Client: The target is a bacterial SpoU-type tRNA/rRNA methyltransferase domain protein, with this sequence: MKRFHRDFRRKNPIRHDIVVILQSVEYPANVGSIFRIADAARIEELVLTGIAPIPPNATVVKVGRHKDKCVPWRYTKEVEPPIAELRDDGYRIFAMEITDKARPYHEINWPTKVGLVVGHEDHGVTRATLAQCDDAVFVPMWGRGLSLNVHVALAIVLFHIRYQGLSASL

The starting design is an 81-residue minibinder: QFTEEEEKERKKLKKKLMKFKKKIGHKVETDNYEYEVLEETDKRLTFKVKSKKTGKEWNEYYNLEMMSPRRLKKLIKLLEQ

Structure prediction before any mutation:
């Protein structure tokens, strides 16, 4: 089992540098789940902001299976400075939010440097933060539900980006 | 999570980082922000950050155990000032 993952990674190097920014994701279980997803997708950095609980919060660590020790992360209260820093470093910033101009995640030609902003579980990404982002993306749904849990939506988009990196030469 | 080459680079950069002043109260700045060290352990570096434009202050926390080479280089450049 471990050999298969190592062999896969060796044959398929990462093609996208991904930073995930949490705009006040509030519930410790969601933050913990995001740490597990971030590790699995091997993101470059997780930026926790606002009211987000941070390690060593017990639920974050337990639900995250201690991936806070495997995933690069930092905390800052305001979301604006990390977005500005990433844009200065050449990242395109995408808000995970349904807006008039949002596009389905699968229609994006994802650039090599990607910032993803995940919003509060109930309030989403703020208008001020959306104005700082280059684009907005959403996960299309065929059922009656209009939203997914924030960590589920993030996982879908992250692994799509990783898949797009695999197919670049195929 | 890091390749062998990345781990070698991380170790070198972490040694360089530990050389710089991270004592509580140490101050550095960029064009737009002022940073003051609030906490330093072998696992975490905490800054109080002040915007020069607005005067707003907040804390930033850096996980030193899993900092990428890219972030280590940026942090070192900040602290070299």
């Amino acid at each position: 089992m471990k050999r298969f993952h190592r062999d896969f990674r060796r044959k398929n190097p990462i093609r996208h540098d991904i930073v995930v920014i949490l705009q006040s994701v509030e519930y410790p279980a969601n933050v913990g789940s995001i740490f597990r997803i971030a590790d699995a997708a091997r993101i470059e950095e997780l930026v926790l902001t606002g009211i987000a609980p941070i390690p060593p919060n017990a639920t974050v660590v337990k639900v995250g299976r201690h991936k806070d020790k495997c995933v690069p992360w930092r905390y800052t209260k305001e979301v604006e400075p990390p977005i500005a820093e990433l844009r200065d470093d050449g990242y395109r910033i995408f808000a995970m939010e349904i807006t008039d101009k949002a596009r389905p995640y699968h229609e994006i030609n994802w650039p090599t440097k990607v910032g993803l902003v995940v919003g509060h579980e109930d309030h989403g990404v703020t208008r001020a933060t959306l104005a700082q982002c280059d684009d907005a993306v959403f996960v299309p749904m065929w059922g009656r539900g209009l939203s997914l849990n924030v960590h589920v939506a993030l996982a879908i988009v992250l692994f799509h980006i990783r898949y797009q990196g695999l197919s670049a030469s195929l | 999570q890091f390749t062998e080459e990345e781990e070698k680079e991380r170790k070198k950069l972490k040694k360089k980082l530990m050389k710089f002043k991270k004592k509580i109260g140490h101050k550095v700045e960029t064009d737009n922000y002022e940073y003051e060290v609030l906490e330093e352990t072998d696992k975490r570096l905490t800054f109080k950050v002040k915007s020069k434009k607005t005067g707003k202050e907040w804390n930033e926390y850096y996980n030193l155990e899993m900092m990428s080479p890219r972030r280590l280089k940026k942090l070192i450049k900040l602290l070299e000032q």

Where does it sit on the target?

Consultant: The site centres on the target's strand from W73 to T76. Flanking it are the stretch from K69 to P72 and an acidic surface that includes E45, E85 and D89. The binder's fourth strand pairs with the target's strand, its Y61 hydrogen bonding to target Y75 backbone to backbone. The following loop lies against the target, and the binder's second helix presents R70, R71 and K74 to the acidic surface. All structures and binding changes here are computed predictions, not measurements.

Client: Take the starting design as the baseline, to be replaced whenever a variant improves on it. What does the binder mutation M66→E do?

Consultant: It is expected to reduce affinity. M66, in the loop after the fourth strand, rests against target K69, C70 and V71. With glutamate there is no reliable placement for the binder, so new contacts are unknown. A plausible cause is the cost of partly burying a charge.

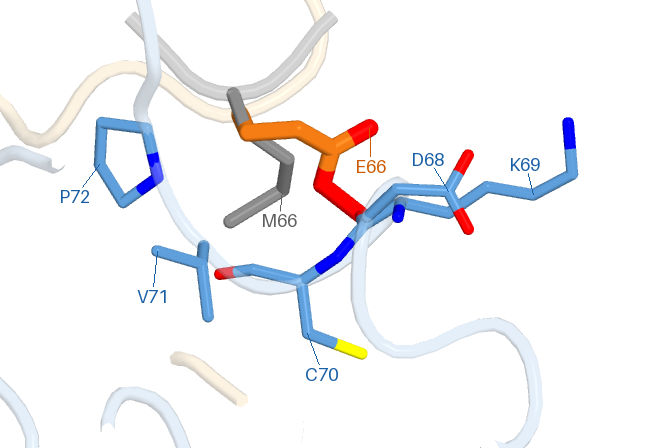
M66→E beside target K69, C70 and V71, with the old side chain gray, the new one orange and target residues blue. Here and below, any dashes link polar atoms that lie close in one sampled model; the discussion ignores those that don't recur across predictions.

Client: What about K73→R, in the second helix?

Consultant: Predicted affinity is essentially unchanged, so K73 stays. Neither side chain makes a lasting contact with the target, and the swap preserves the charge.

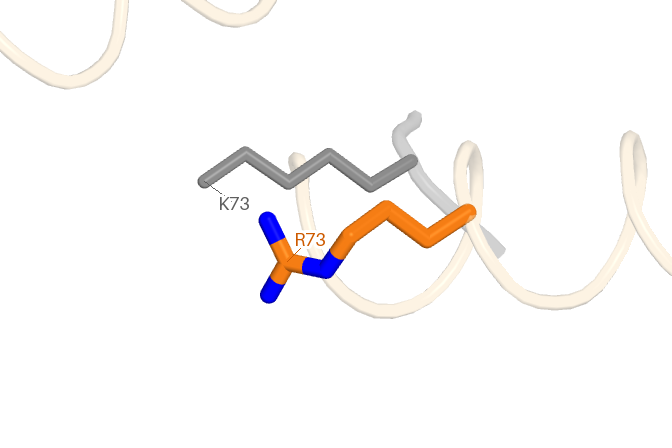
K73→R, with no target residue near enough to draw.

Client: And M66→T?

Consultant: This variant is expected to enhance affinity and becomes the baseline. Threonine keeps the packing against target K69, C70 and V71 and adds a hydrogen bond to the V71 backbone. Nearby, binder Y62 gains a hydrogen bond to target R74, and binder E65 a salt bridge to target K69. The spot seems to suit an uncharged side chain, especially one whose hydroxyl can reach the backbone.

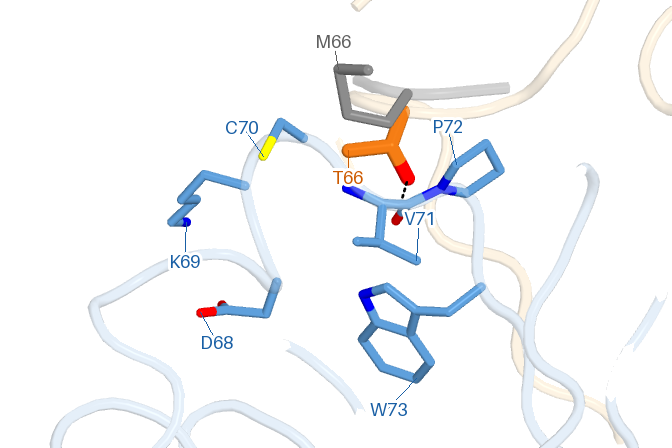
M66→T alongside the target stretch from D68 to W73.

Client: How do R70→E and R71→A fare together?

Consultant: The pair is expected to reduce affinity sharply. In the baseline's second helix, R70 hydrogen bonds to target Y91, while R71 forms salt bridges with target E45 and E85 and lies against target R74 despite their like charges. The variant cannot be placed with confidence. Removing both positive charges and adding a negative one probably suits this acidic surface poorly, though the two effects cannot be separated.

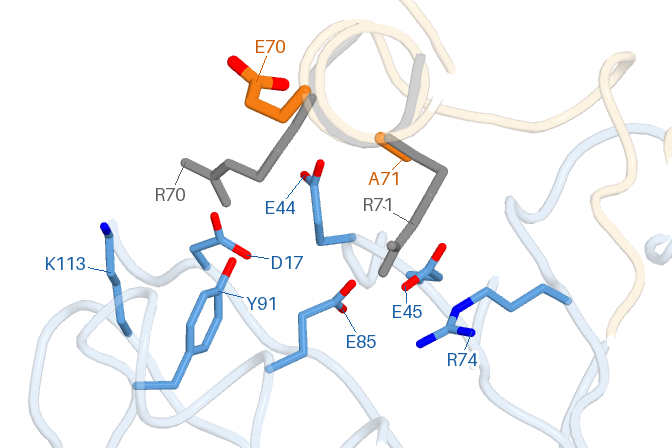
R70→E and R71→A laid onto the baseline's pose, near target E45, R74, E85 and Y91.

Client: What about E60→S with R71→E?

Consultant: These are also expected to reduce affinity greatly. Binder E60, on the fourth strand, touches and hydrogen bonds to target T76, and the variant has no dependable bound structure. Serine may be too short for that bond, and glutamate at binder position 71 would likely repel target E45 and E85. Either or both could be responsible.

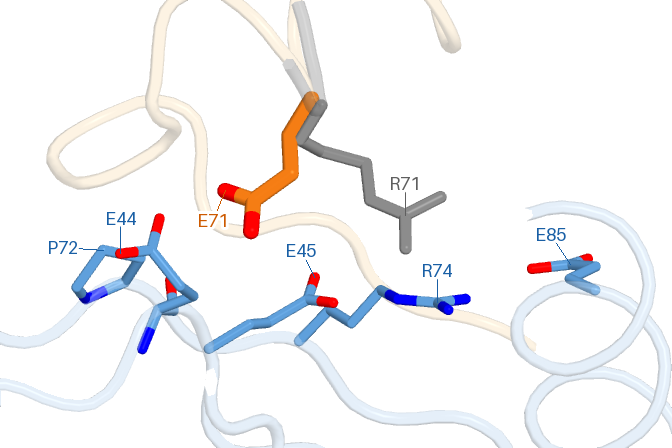
R71→E among target E44, E45, R74 and E85.

Client: What happens with Q1→M, at the binder's N-terminus?

Consultant: Affinity is expected to stay about level, and the baseline stands. Glutamine only grazes target D39, R42 and C70 through P72, and methionine grazes just D39 and R42. Binder F2 and S68 gain contact with target P72, and binder N59 a backbone hydrogen bond with target K77, without evident benefit.

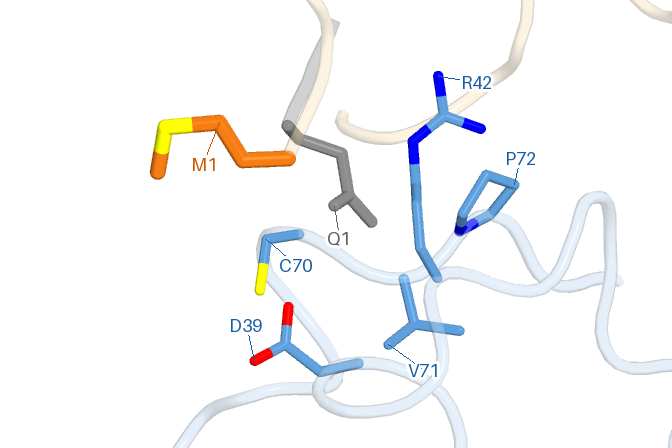
Q1→M near target D39, R42, C70 and P72.

Client: And E60→D combined with K74→A?

Consultant: The combination is expected to reduce affinity. Aspartate keeps the contacts with target T76 and adds a hydrogen bond to the target's K77 backbone. Alanine, however, gives up binder K74's salt bridge to target D89 and most of its contact with E85. The hydrogen bond from binder W58 to target T76 and the bridge from binder E65 to target K69 also disappear. The missing lysine is a reasonable suspect, but neither mutation is isolated.

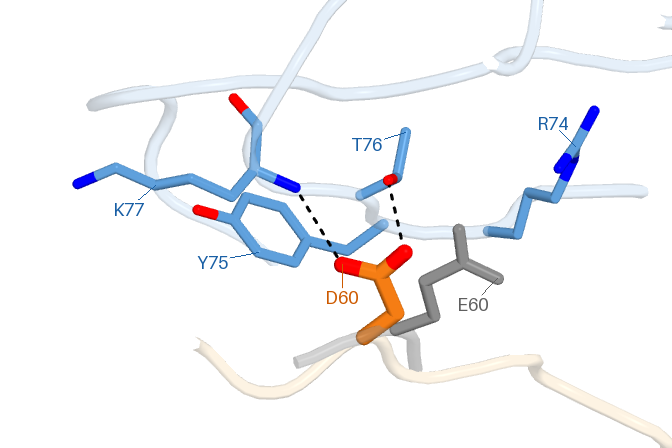
E60→D beside target R74, Y75, T76 and K77.

Client: How does N32→R compare?

Consultant: It is expected to enhance affinity, and it is carried forward. Asparagine in this binder loop has no stable partner, whereas arginine forms a salt bridge with target D88. Its length and charge apparently extend the interface to another acidic residue. Binder F2 and S68 also settle against target P72, and binder R70 against target E44.

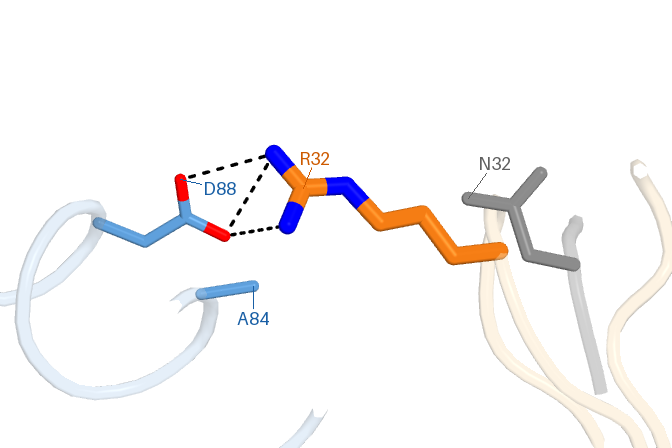
N32→R with target A84 and D88.

Client: What does Q1→M do on this baseline?

Consultant: No real change in affinity is predicted, so Q1 remains. Here glutamine rests on target R42 and C70, while methionine only brushes those residues and D39. Binder Y61 gains contact with target I54, but the rearrangement appears to matter little.

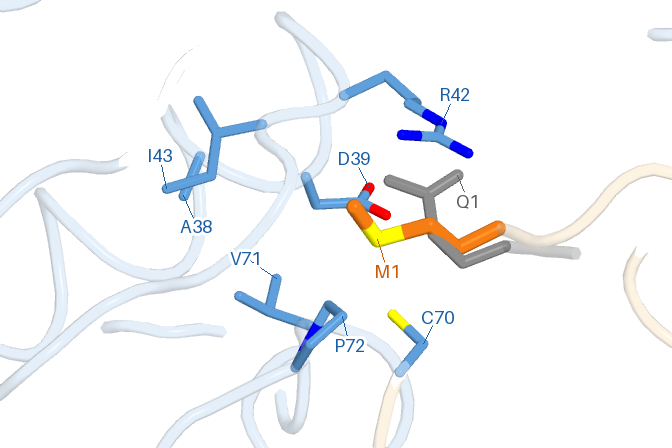
Q1→M near target D39, R42, I43 and C70.

Client: What about W58→F together with S68→T?

Consultant: That variant is expected to reduce affinity by a large margin. On the fourth strand, phenylalanine still covers target E78 and P81 and touches K77, but cannot make tryptophan's hydrogen bond to T76. In the loop, threonine retains serine's hydrogen bond to target E44 and its contact with P72. Other contacts shift both ways: binder R70 gains a bridge to target E44, while binder E65 loses its bridge to target K69. Losing tryptophan's larger ring and donor group may be the cause, although S68→T could contribute.

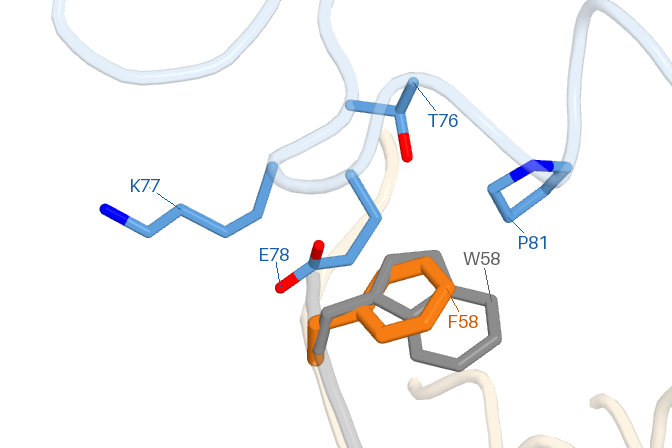
W58→F against target T76, K77, E78 and P81.

Client: And R32→Y?

Consultant: Tyrosine is expected to reduce affinity strongly. The salt bridge to target D88 goes, and the ring finds no steady partner. Despite some new contacts elsewhere, binder K56 also loses a bridge to target E78, and binder W58 its contact with target P81. Since the original asparagine lacks the D88 bridge too, these wider shifts may add to the size of the drop.

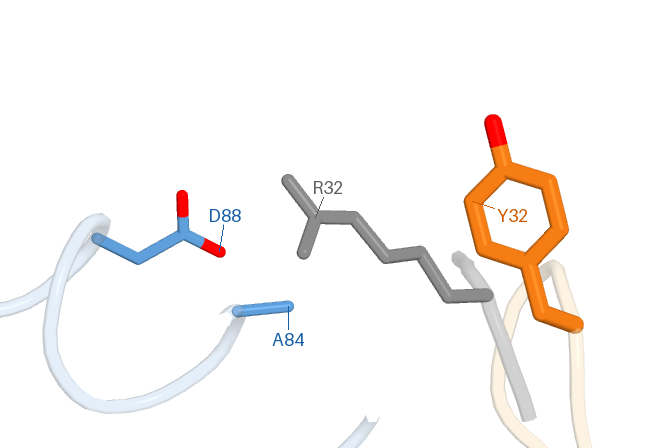
R32→Y with target A84 and D88.

Client: What is the outcome for E60→L?

Consultant: A large reduction in affinity is expected. In this baseline, binder E60 both hydrogen bonds to target T76 and forms a salt bridge with target R74. Leucine's side chain can do neither, and the modelled complex becomes uncertain. That suggests the position needs polar bonding more than hydrophobic bulk.

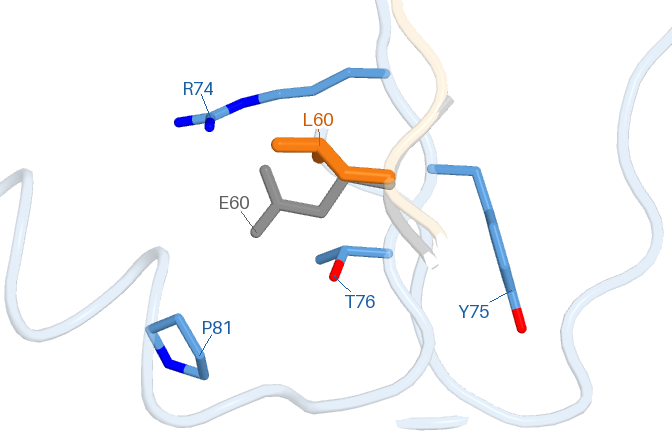
E60→L beside target R74, Y75, T76 and P81.

Client: How about R44→G, in the binder's third strand?

Consultant: This mutation is expected to enhance affinity and joins the baseline. Arginine only skims target I54 and P55, and glycine makes no regular contact. Elsewhere, binder Y33 gains a hydrogen bond to target E80, binder W58 regains target K77, and binder Y61 shifts its packing from target Y75 to W73. The local contacts do not explain the gain, though removing a long side chain may let the sheet settle differently.

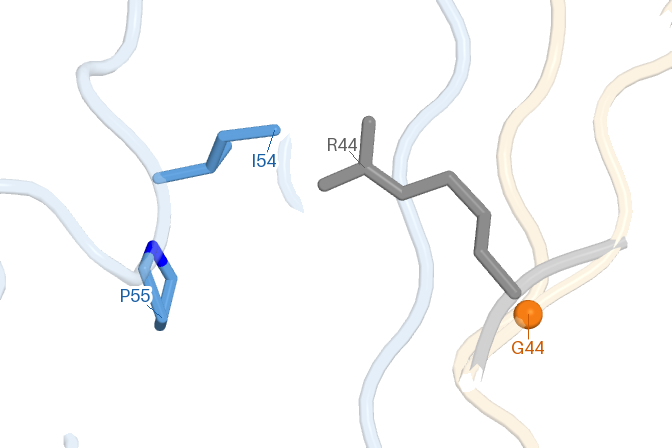
R44→G near target I54 and P55.

Client: With G44 in place, what does Q1→M do?

Consultant: Expected affinity is about the same, leaving the baseline as it is. Methionine now nestles against target R42, I43, C70, V71 and P72, where glutamine makes only glancing contacts. More contact at a probably mobile chain end need not translate into a benefit.

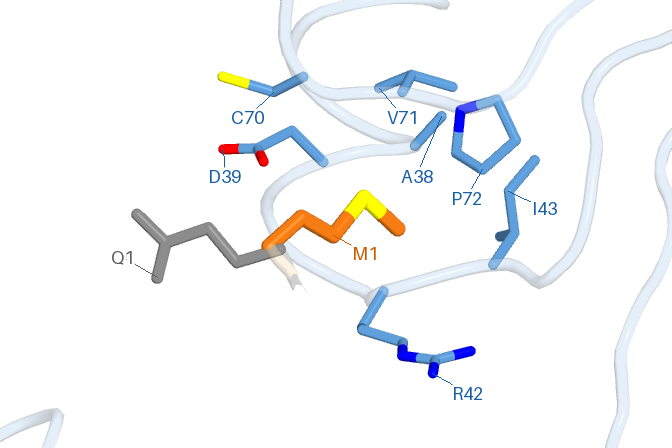
Q1→M among target R42, I43, C70, V71 and P72.

Client: And Q1→M paired with M67→A?

Consultant: Together they are expected to enhance affinity, and both are kept. M1 lightly touches target D39, R42 and C70, much as glutamine does, and binder loop position 67 has no consistent target contact with either side chain. Because Q1→M alone is neutral on the same baseline, the gain probably depends on M67→A, by itself or with M1. The contacts do not show why.

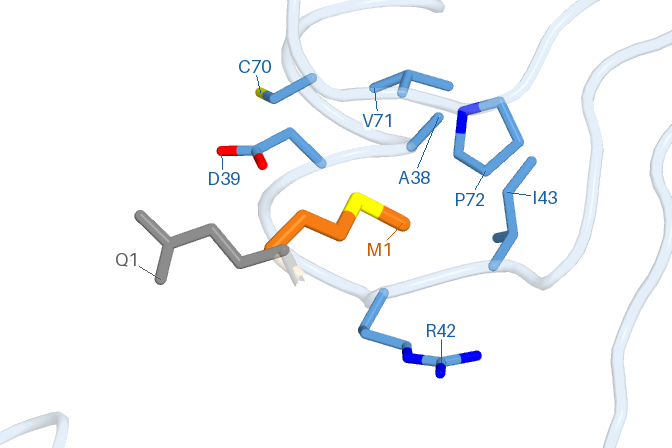
Q1→M in the paired variant, near target D39, R42 and C70.

Client: What does W58→N do?

Consultant: It is expected to reduce affinity. Tryptophan hydrogen bonds to target T76 and spreads across K77, E78 and P81, whereas asparagine retains only the K77 contact. Although asparagine can donate a hydrogen bond, it seems to lack the reach and broad surface this spot favors.

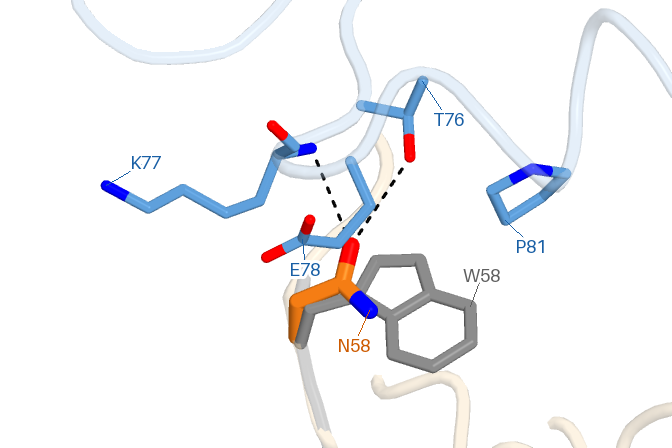
W58→N against target T76, K77, E78 and P81.

Client: How does N63→H fare, on the same strand?

Consultant: Affinity is predicted to hold steady, so N63 stays. Both residues lie against target W73. The histidine variant adds a backbone hydrogen bond with W73 but loses the bridge from binder E65 to target K69, and these may offset each other.

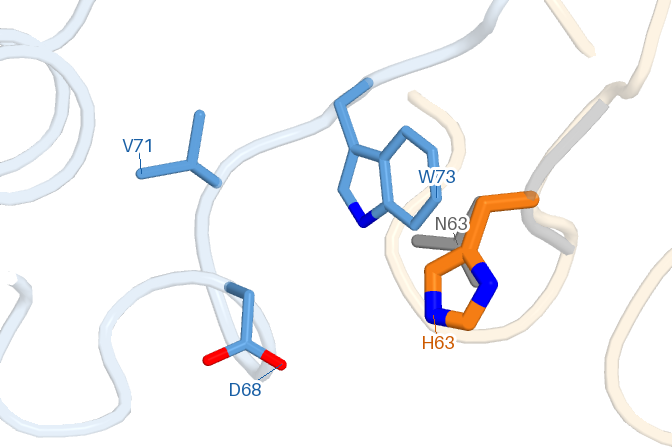
N63→H near target D68, V71 and W73.

Client: And N59→Q with N63→V?

Consultant: They are expected to leave affinity much the same, and neither is adopted. Binder position 59 keeps its hydrogen bond with target K77, which runs between backbones and so needs no particular side chain. Valine at binder position 63 touches target W73 as asparagine does.

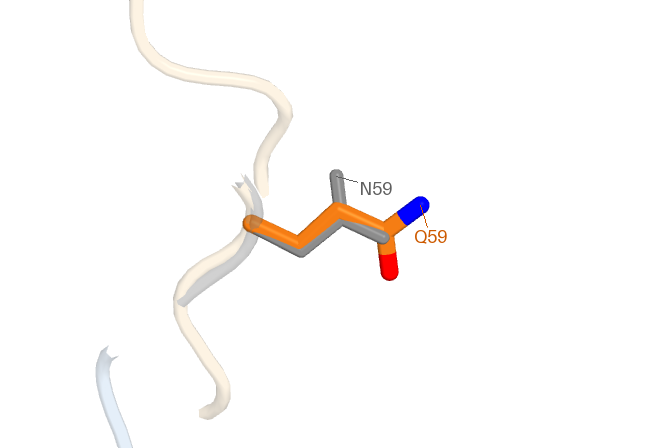
N59→Q, with no target residue within drawing distance.

Client: Which design comes out best overall?

Consultant: The one carrying Q1→M, N32→R, R44→G, M66→T and M67→A. Together these are expected to enhance affinity greatly over the start, and the interface is predicted with confidence.

Its sequence is: MFTEEEEKERKKLKKKLMKFKKKIGHKVETDRYEYEVLEETDKGLTFKVKSKKTGKEWNEYYNLETASPRRLKKLIKLLEQ

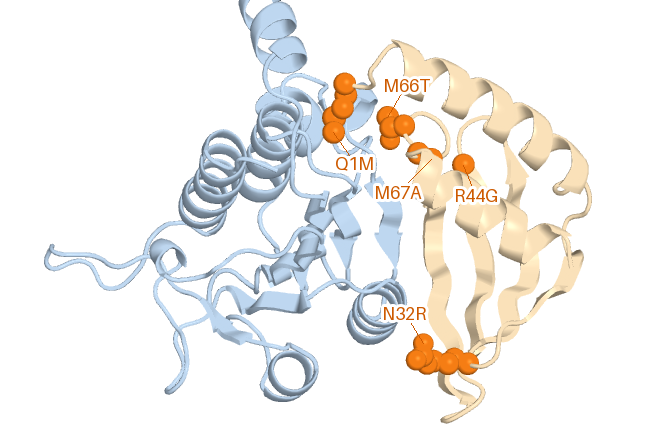
The whole final complex, with the target pale blue, the binder pale orange and side chains that differ from the start as orange spheres.

Client: So what does this target want from a binder?

Consultant: The predictions favor a strand paired with the target's, through backbone bonds from binder N59 and Y61 to target K77 and Y75. Along it, they favor tryptophan at binder position 58, bonding to target T76 and covering K77, E78 and P81, and glutamate at 60, engaging target R74 and T76. In the following loop, threonine at 66 combines packing with a bond to the target's V71 backbone.

They also favor positive side chains facing the acidic surface: binder R32 for target D88, and binder R70, R71 and K74 for target E45, E85 and D89. The evidence for those helix positions comes from their contacts and from paired mutations. Small residues are preferred at binder positions 44 and 67, for unclear reasons, while 1, 59, 63 and 73 tolerate the substitutions tried.

On the binder, the predictions argue against glutamate at 66, leucine at 60, a smaller side chain at 58, tyrosine at 32, and removing or reversing the helix's target-facing positive charges.